# Tuning a nanobody against an IS3/IS911 family transposase

The target was a bacterial transposase of the IS3/IS911 family, possibly just one domain of it. The site combined a loop near its N-terminus, a largely hydrophobic helical patch and the loop following that patch.

Target sequence: MPRSYDKNFKAMIVNLIVNEKHSTIATANQFDIPLKTLEKWITAYNKDHNVFDEDYLSKEQQIIELKKRNSKLEKDNEILKKTITLLAKKE

Starting nanobody: QVQLVESGGGLVQAGGSLRLSCAASGFTVSTRSMRWYRQAPGKEREWVAAIMSRGSPGYYADSVKGRFTISRDNAKNTVYLQMNSLKPEDTAVYYCNVGLREESGNFDGYWGQGTQVTVSA

Predicted structure:
């Protein structure tokens, strides 16, 4: 079986601590989670509150996706400019 | 040695109910956090429900909240998952899990063998 925790479980635990104000140490004990592991989850959440969302992309990954989309749009724009140029020529 | 044995799976029509059991040995369920997970064919394992080591309230994934209830029977050393208003998307192998805090390892605990739940439309 996989050894990693599910994002939905992490989100539930972090919600108890951050939003419901439960003790980090008590929560770790009550759910049998190593304290250092739980502290890493809280740190990740504080950096980006969406970190445990199903479709989360890091900021670096978001930049890569935006660059890919921008490149495609630039290519499409170039094709349209060439098409307009051809249509504007009566010859 | 720690052992978890799930049972109670089966075939049920949508809207029906099932109760899964997780019989534990080698530890006392009342002193540990107990969890249910599920894995549909071709998908990753997902968390379904959890109960604290000494608590009574269950904690649930959004997809099952209001329909599933986790509980334990300390006299039988057994954890239950009551599943109501079942949907075809609940079809999966359901696994029982006990949380483990070990300073020397990265284990997320012990797992049972799983029990198949199939919900027909």
């Amino acid at each position: 079986m996989p050894r990693s925790y599910d994002k939905n479980f992490k989100a539930m635990i972090v919600n108890l601590i951050v939003n419901e104000k439960h003790s980090t140490i008590a929560t770790a004990n009550q759910f049998d989670i190593p304290l250092k592991t739980l502290e890493k989850w809280i740190t990740a959440y504080n950096k980006d509150h969406n970190v445990f969302d199903e479709d989360y992309l890091s900021k670096e990954q978001q930049i890569i996706e935006l660059k890919k989309r921008n490149s495609k749009l630039e290519k499409d724009n170039e094709i349209l400019k060439k098409t307009i140029t051809l249509l504007a020529k009566k010859e | 040695q720690v052992q978890l044995v799930e049972s109670g799976g089966g075939l049920v029509q949508a809207g029906g109910s099932l109760r899964l059991s997780c019989a534990a040995s080698g530890f006392t369920v009342s002193t540990r956090s107990m969890r249910w997970y599920r894995q549909a064919p071709g998908k990753e394992r997902e968390w379904v429900a959890a109960i604290m080591s000494r608590g009574s309230p269950g904690y649930y994934a959004d997809s099952v909240k209001g329909r599933f209830t986790i509980s334990r029977d300390n006299a039988k050393n057994t954890v239950y998952l009551q599943m109501n208003s079942l949907k075809p998307e609940d079809t999966a192998v359901y696994y029982c899990n006990v949380g483990l805090r070990e300073e020397s390892g990265n284990f997320d605990g012990y797992w049972g063998q799983g029990t198949q739940v199939t919900v027909s439309a």

All structures here, and all gains, losses and ties, are computational estimates rather than measurements. Numbering runs sequentially along each chain, not by an antibody scheme. Swaps always refer to the binder, and "the baseline" means the best design up to that point.

## The loops around target F31 and D32

The first variant combined S33I and D108S. In CDR1, S33 had rested against target F31 and D32, with a backbone hydrogen bond to the latter, while D108 in CDR3 touched target R3. The pair was predicted to bind far more weakly and was dropped. No reliable pose emerged, but branched isoleucine may have crowded a close backbone contact.

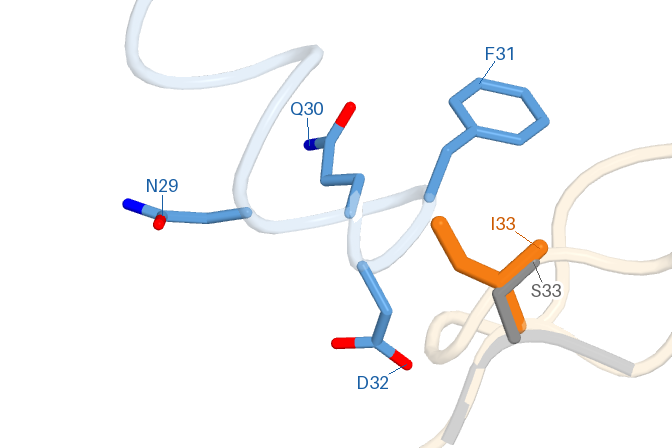
S33I beside target F31 and D32, with the old side chain gray, the new one orange and target residues blue. In every panel, a dashed line is a polar contact in that particular model; some don't hold up in repeat predictions, and the text doesn't count them.

Next came M52I and R101Y. M52 in CDR2 had packed against target Q30 and F31, and R101 in CDR3 had hydrogen-bonded to target N29 and touched D32. This variant was predicted to improve binding and became the baseline. I52 kept the same partners, Y101 hydrogen-bonded to target Y5 and met P34, and framework Y37 gained a hydrogen bond to the target S4 backbone. Better reach toward the N-terminal loop may explain the gain.

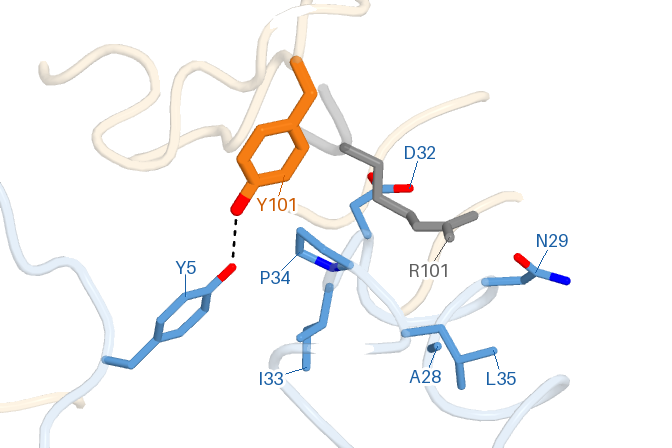
R101Y among target Y5, N29, D32 and P34.

I52A, Y101K, F107W and D108T followed. Besides the I52 and Y101 contacts just described, F107 had a backbone hydrogen bond to target S4, and D108 touched target P2 and bonded to the R3 backbone. Predicted binding was essentially unchanged, so the baseline stayed. A52 lost target F31, and K101 and T108 had no lasting contacts. However, W107 lay against target D32 and P34, and binder R35 reached target F9, perhaps offsetting those losses.

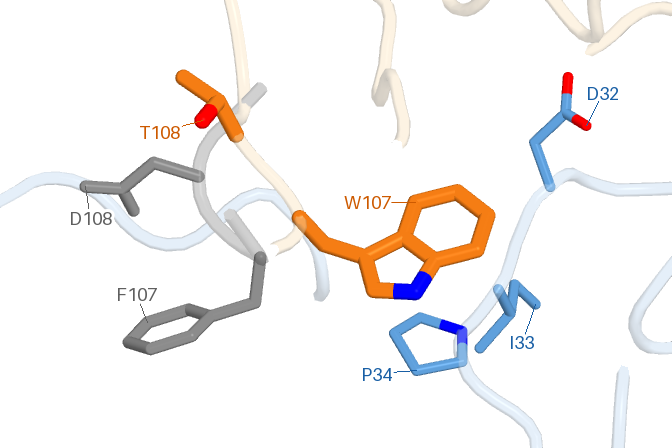
F107W and D108T, with target D32, I33 and P34.

Another variant carried T31M, S33K and S53Y. T31 had only grazed target D32, S33 sat against target F31 and D32, and S53 hydrogen-bonded to the target backbone at N29 and Q30. These swaps were predicted to destabilize the complex severely and were discarded. Without a dependable pose, my inference is that lysine and tyrosine were too large where the two backbones met.

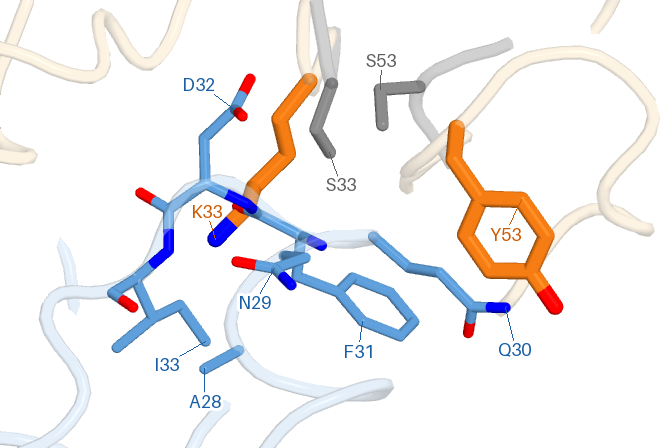
S53Y and S33K near target N29, Q30, F31 and D32.

R32P and D108G replaced binder R32, which formed a salt bridge with target D32, and D108, which contacted target P2 and R3. The combination was predicted to weaken binding sharply and was not kept. Losing the salt bridge or altering loop flexibility could be responsible, though no convincing pose showed which.

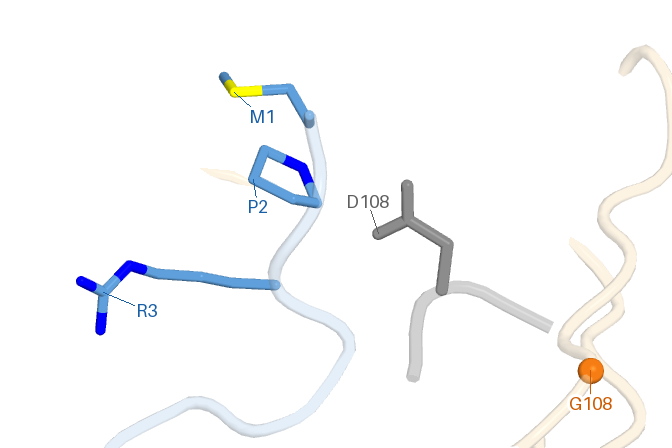
D108G beside target M1, P2 and R3.

## The helical patch and CDR3

T31S, Y59K, N97Y and F107L were tried together. Y59 in CDR2 had covered target M12, L16 and F31. T31 and N97 only brushed target D32 and S4, respectively, and F107 bonded to target S4 through its backbone. This set was predicted to impair binding badly and was dropped. Its placement was uncertain, but a charged lysine would be a poor substitute for a ring on that greasy patch.

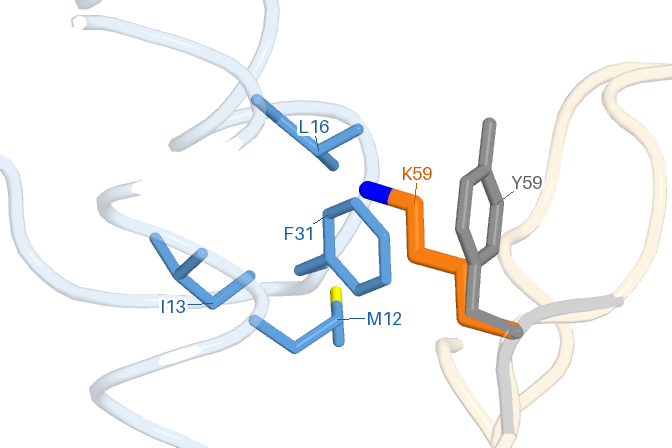
Y59K facing target M12, L16 and F31.

The next variant combined S33A, G99N, F107W and G109Y. S33 and F107 had the contacts noted above, G99 barely reached target D32, and G109 had no regular partner. It was predicted to bind more tightly, and all four swaps entered the baseline.

A33 preserved the serine's contacts, so the hydroxyl appeared dispensable. N99 hydrogen-bonded to target Y5 and the D32 backbone, W107 covered target D32, I33 and P34, and Y109 packed against target Y5. Binder R35 gained target F9, while Y101 lost target P34. A fuller CDR3 surface probably helped, although F107W had already appeared in a neutral variant and cannot take the credit alone.

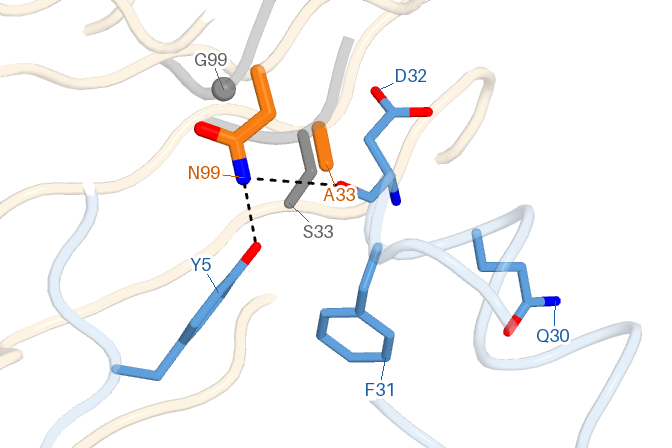
S33A and G99N near target Y5, F31 and D32.

R32N, R35V, W107F and Y109Q came next. R32 by then only grazed target D32, while R35 touched target F9 and hydrogen-bonded to the F31 backbone. W107 and Y109 made their newly gained contacts. The swaps were predicted to weaken binding greatly and were set aside, with no trustworthy pose. Phenylalanine had served at 107 before, so I would sooner suspect valine, which cannot replace arginine's side-chain hydrogen bond.

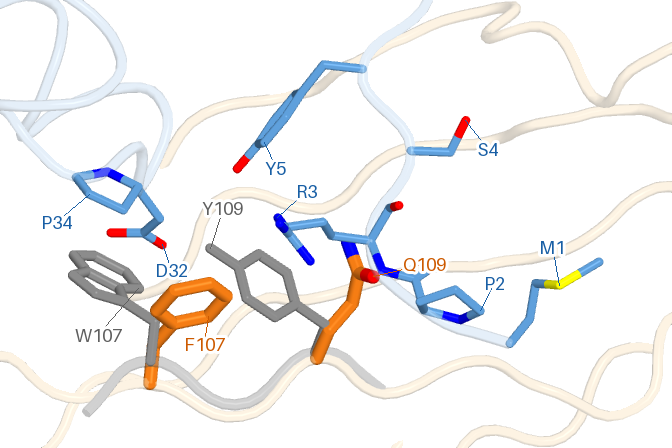
W107F and Y109Q, with target S4, Y5, D32 and P34.

R32G and N99D changed the light contact between binder R32 and target D32, along with the asparagine bonded to target Y5 and the D32 backbone. This variant was predicted to bind much more weakly and was discarded. Its pose was unresolved, but aspartate cannot donate hydrogen bonds as asparagine does, and it would put a negative charge near target D32.

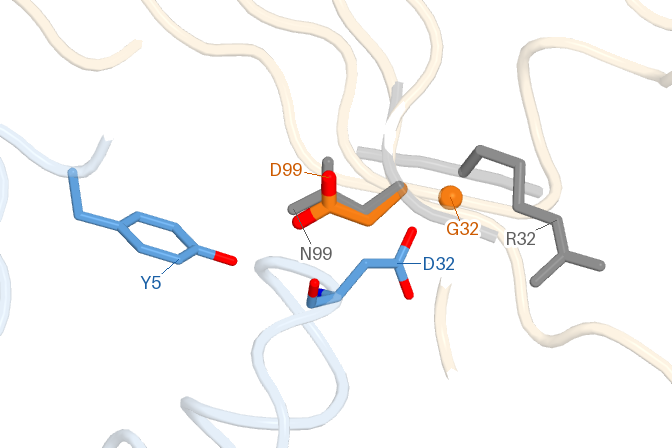
N99D and R32G beside target Y5 and D32.

## The CDR2 edge

S53M, Y59W and Y109Q altered the serine bonded to the target N29 and Q30 backbone, the tyrosine on the hydrophobic patch and the tyrosine against target Y5. Together they were predicted to destabilize the complex markedly, so the baseline stood. No firm pose was found. Methionine lacks serine's hydroxyl, and tryptophan may have fitted the patch poorly.

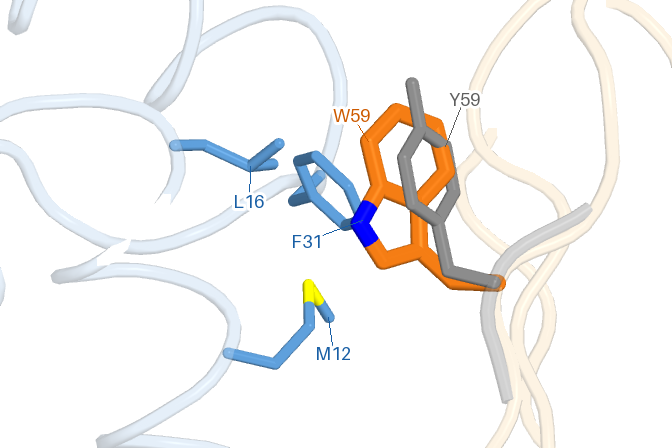
Y59W against target M12, L16 and F31.

R35N, S53Q and Y59F replaced the arginine contacting target F9 and F31, the same serine and the tyrosine over target M12, L16 and F31. The trio was predicted to impair binding severely and was dropped, again without a credible pose. Y59F was the mildest change, and the other two swaps make it impossible to say whether that hydroxyl mattered.

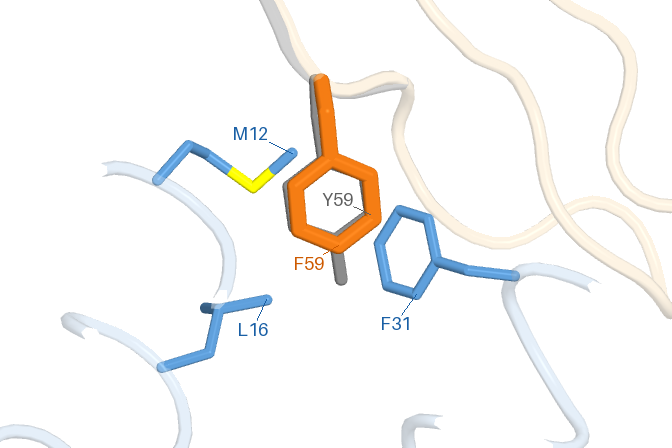
Y59F against target M12, L16 and F31.

## The N-terminal loop and the central contacts

P57A, N106D and Y109E were then combined. Neither P57 nor N106 had a steady partner, and Y109 lay against target Y5. This variant was predicted to strengthen binding and became the baseline.

A57 and D106 still made no lasting contact. E109 packed against target P2 and hydrogen-bonded to S4 and the backbone of R3 and S4. Binder W111 gained target R3 and A50 gained target F31, although N99 lost its bond to target Y5 and framework R45 came near the like-charged target R3. A carboxylate suits exposed backbone NH groups and a serine hydroxyl, making E109 the likeliest contributor, though it was never tested alone.

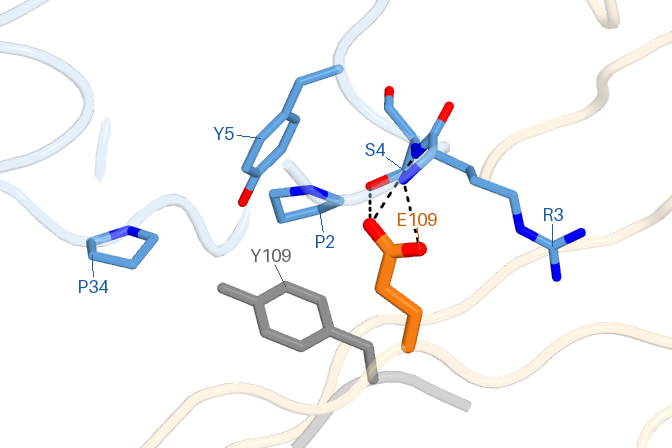
Y109E beside target P2, R3, S4 and Y5.

R32K and S53T changed the arginine grazing target D32 and the serine bonded to target N29 and Q30. They were predicted to leave binding about the same and were not adopted. K32 remained marginal. T53 lost the serine's side-chain hydrogen bonds but kept the backbone-to-backbone bond with target Q30 and packed against it, suggesting there was room for an extra methyl.

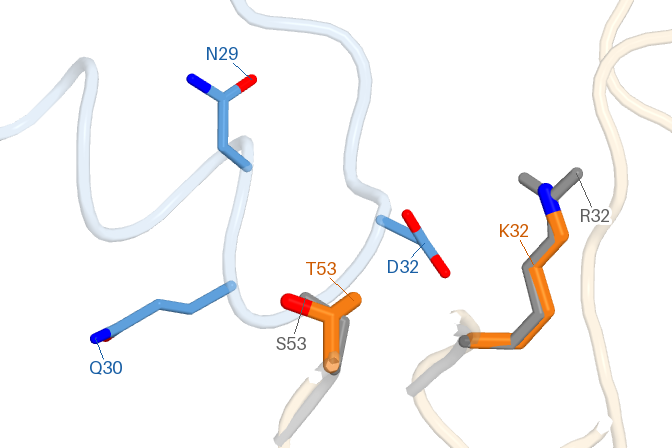
S53T and R32K near target N29, Q30 and D32.

A33T, I52V, S53Q and Y59Q all involved residues surrounding target Q30 and F31, with A33 also touching target D32 and Y59 covering M12 and L16. The variant was predicted to bind far more weakly and was discarded. It gave no reliable pose. Alanine at 52 had been tolerated in a neutral variant, so crowding at 33 or 53, or losing the ring at 59, seemed likelier causes than valine.

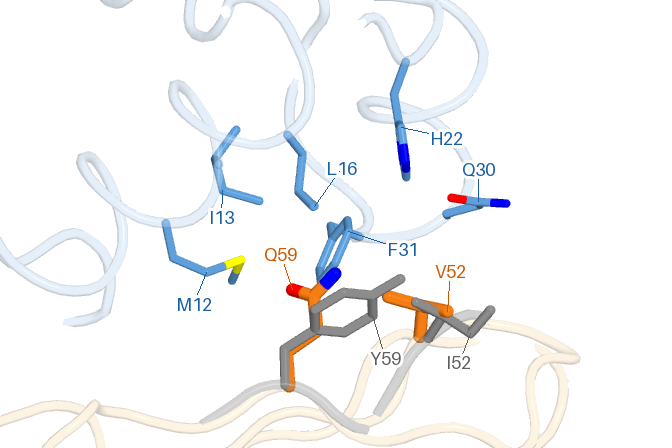
Y59Q and I52V with target M12, L16, Q30 and F31.

A50L and N97P replaced an alanine packed against target F31 and an asparagine that barely met target S4. They were predicted to destabilize the complex greatly and were not kept. With the pose uncertain, either leucine crowding target F31 or proline disrupting the strand leading into CDR3 could explain this.

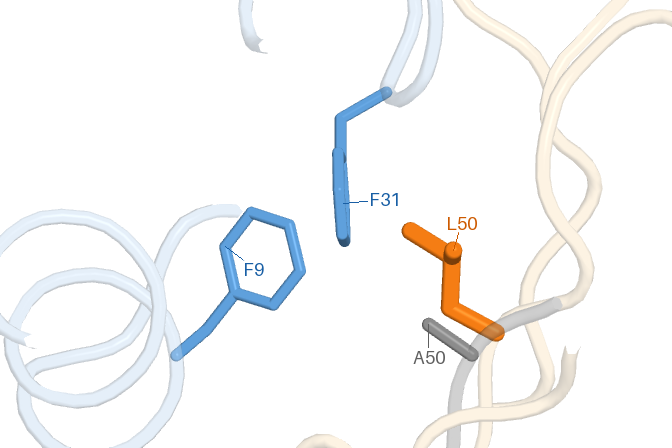
A50L near target F9 and F31.

R32N, A33R, R35K and N99Y were also tried. Binder R32 and A33 had touched target D32, the former only lightly. A33 and R35 contacted target F31, R35 also met F9, and N99 by then hydrogen-bonded to target S4. The set was predicted to weaken binding drastically and was dropped. No dependable pose resulted, but arginine at 33 fitted the pattern of larger side chains faring poorly there.

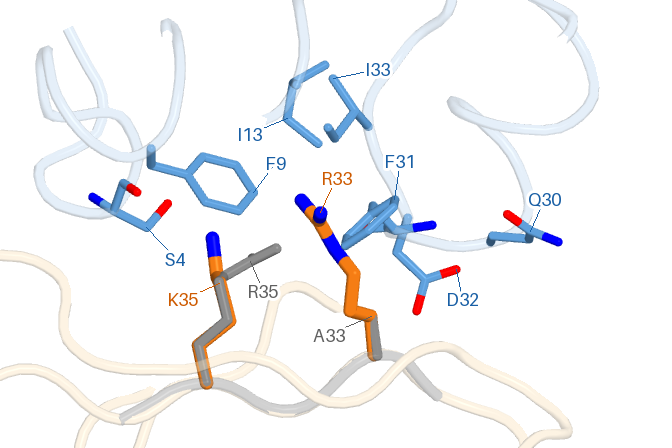
A33R and R35K near target F9, F31 and D32.

## What the site favors

The best design was the baseline established by P57A, N106D and Y109E, which also carried M52I, R101Y, S33A, G99N and F107W. It was predicted to bind far more tightly than the starting nanobody, with a confidently modelled interface.

Final sequence: QVQLVESGGGLVQAGGSLRLSCAASGFTVSTRAMRWYRQAPGKEREWVAAIISRGSAGYYADSVKGRFTISRDNAKNTVYLQMNSLKPEDTAVYYCNVNLYEESGDWDEYWGQGTQVTVSA

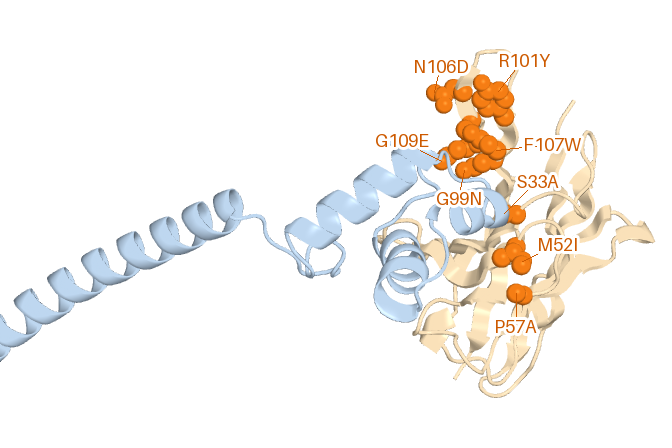
The final complex, with the target pale blue, the binder pale orange and side chains differing from the start as orange spheres.

The predictions favor hydrophobic cover over target F9, M12, L16 and F31, supplied by binder W47, A50, I52 and Y59. Along target N29 to D32, they favor small residues that let the backbones meet: alanine or serine at binder 33, and serine or threonine at 53. Binder R35 added a long donor reaching the target F31 backbone, and W107 laid a broad ring over target D32 and P34. At target P2 to S4, they favor hydrogen-bonding side chains such as binder Y37, N99 and E109, with W111 packing alongside.

The predictions argue against bulk at binder 33, 50 or 53, replacing R35 or Y59, losing the positive charge at 32, aspartate at 99 and proline at 97. Because every variant combined swaps, these are warnings drawn from patterns, not verdicts on single residues.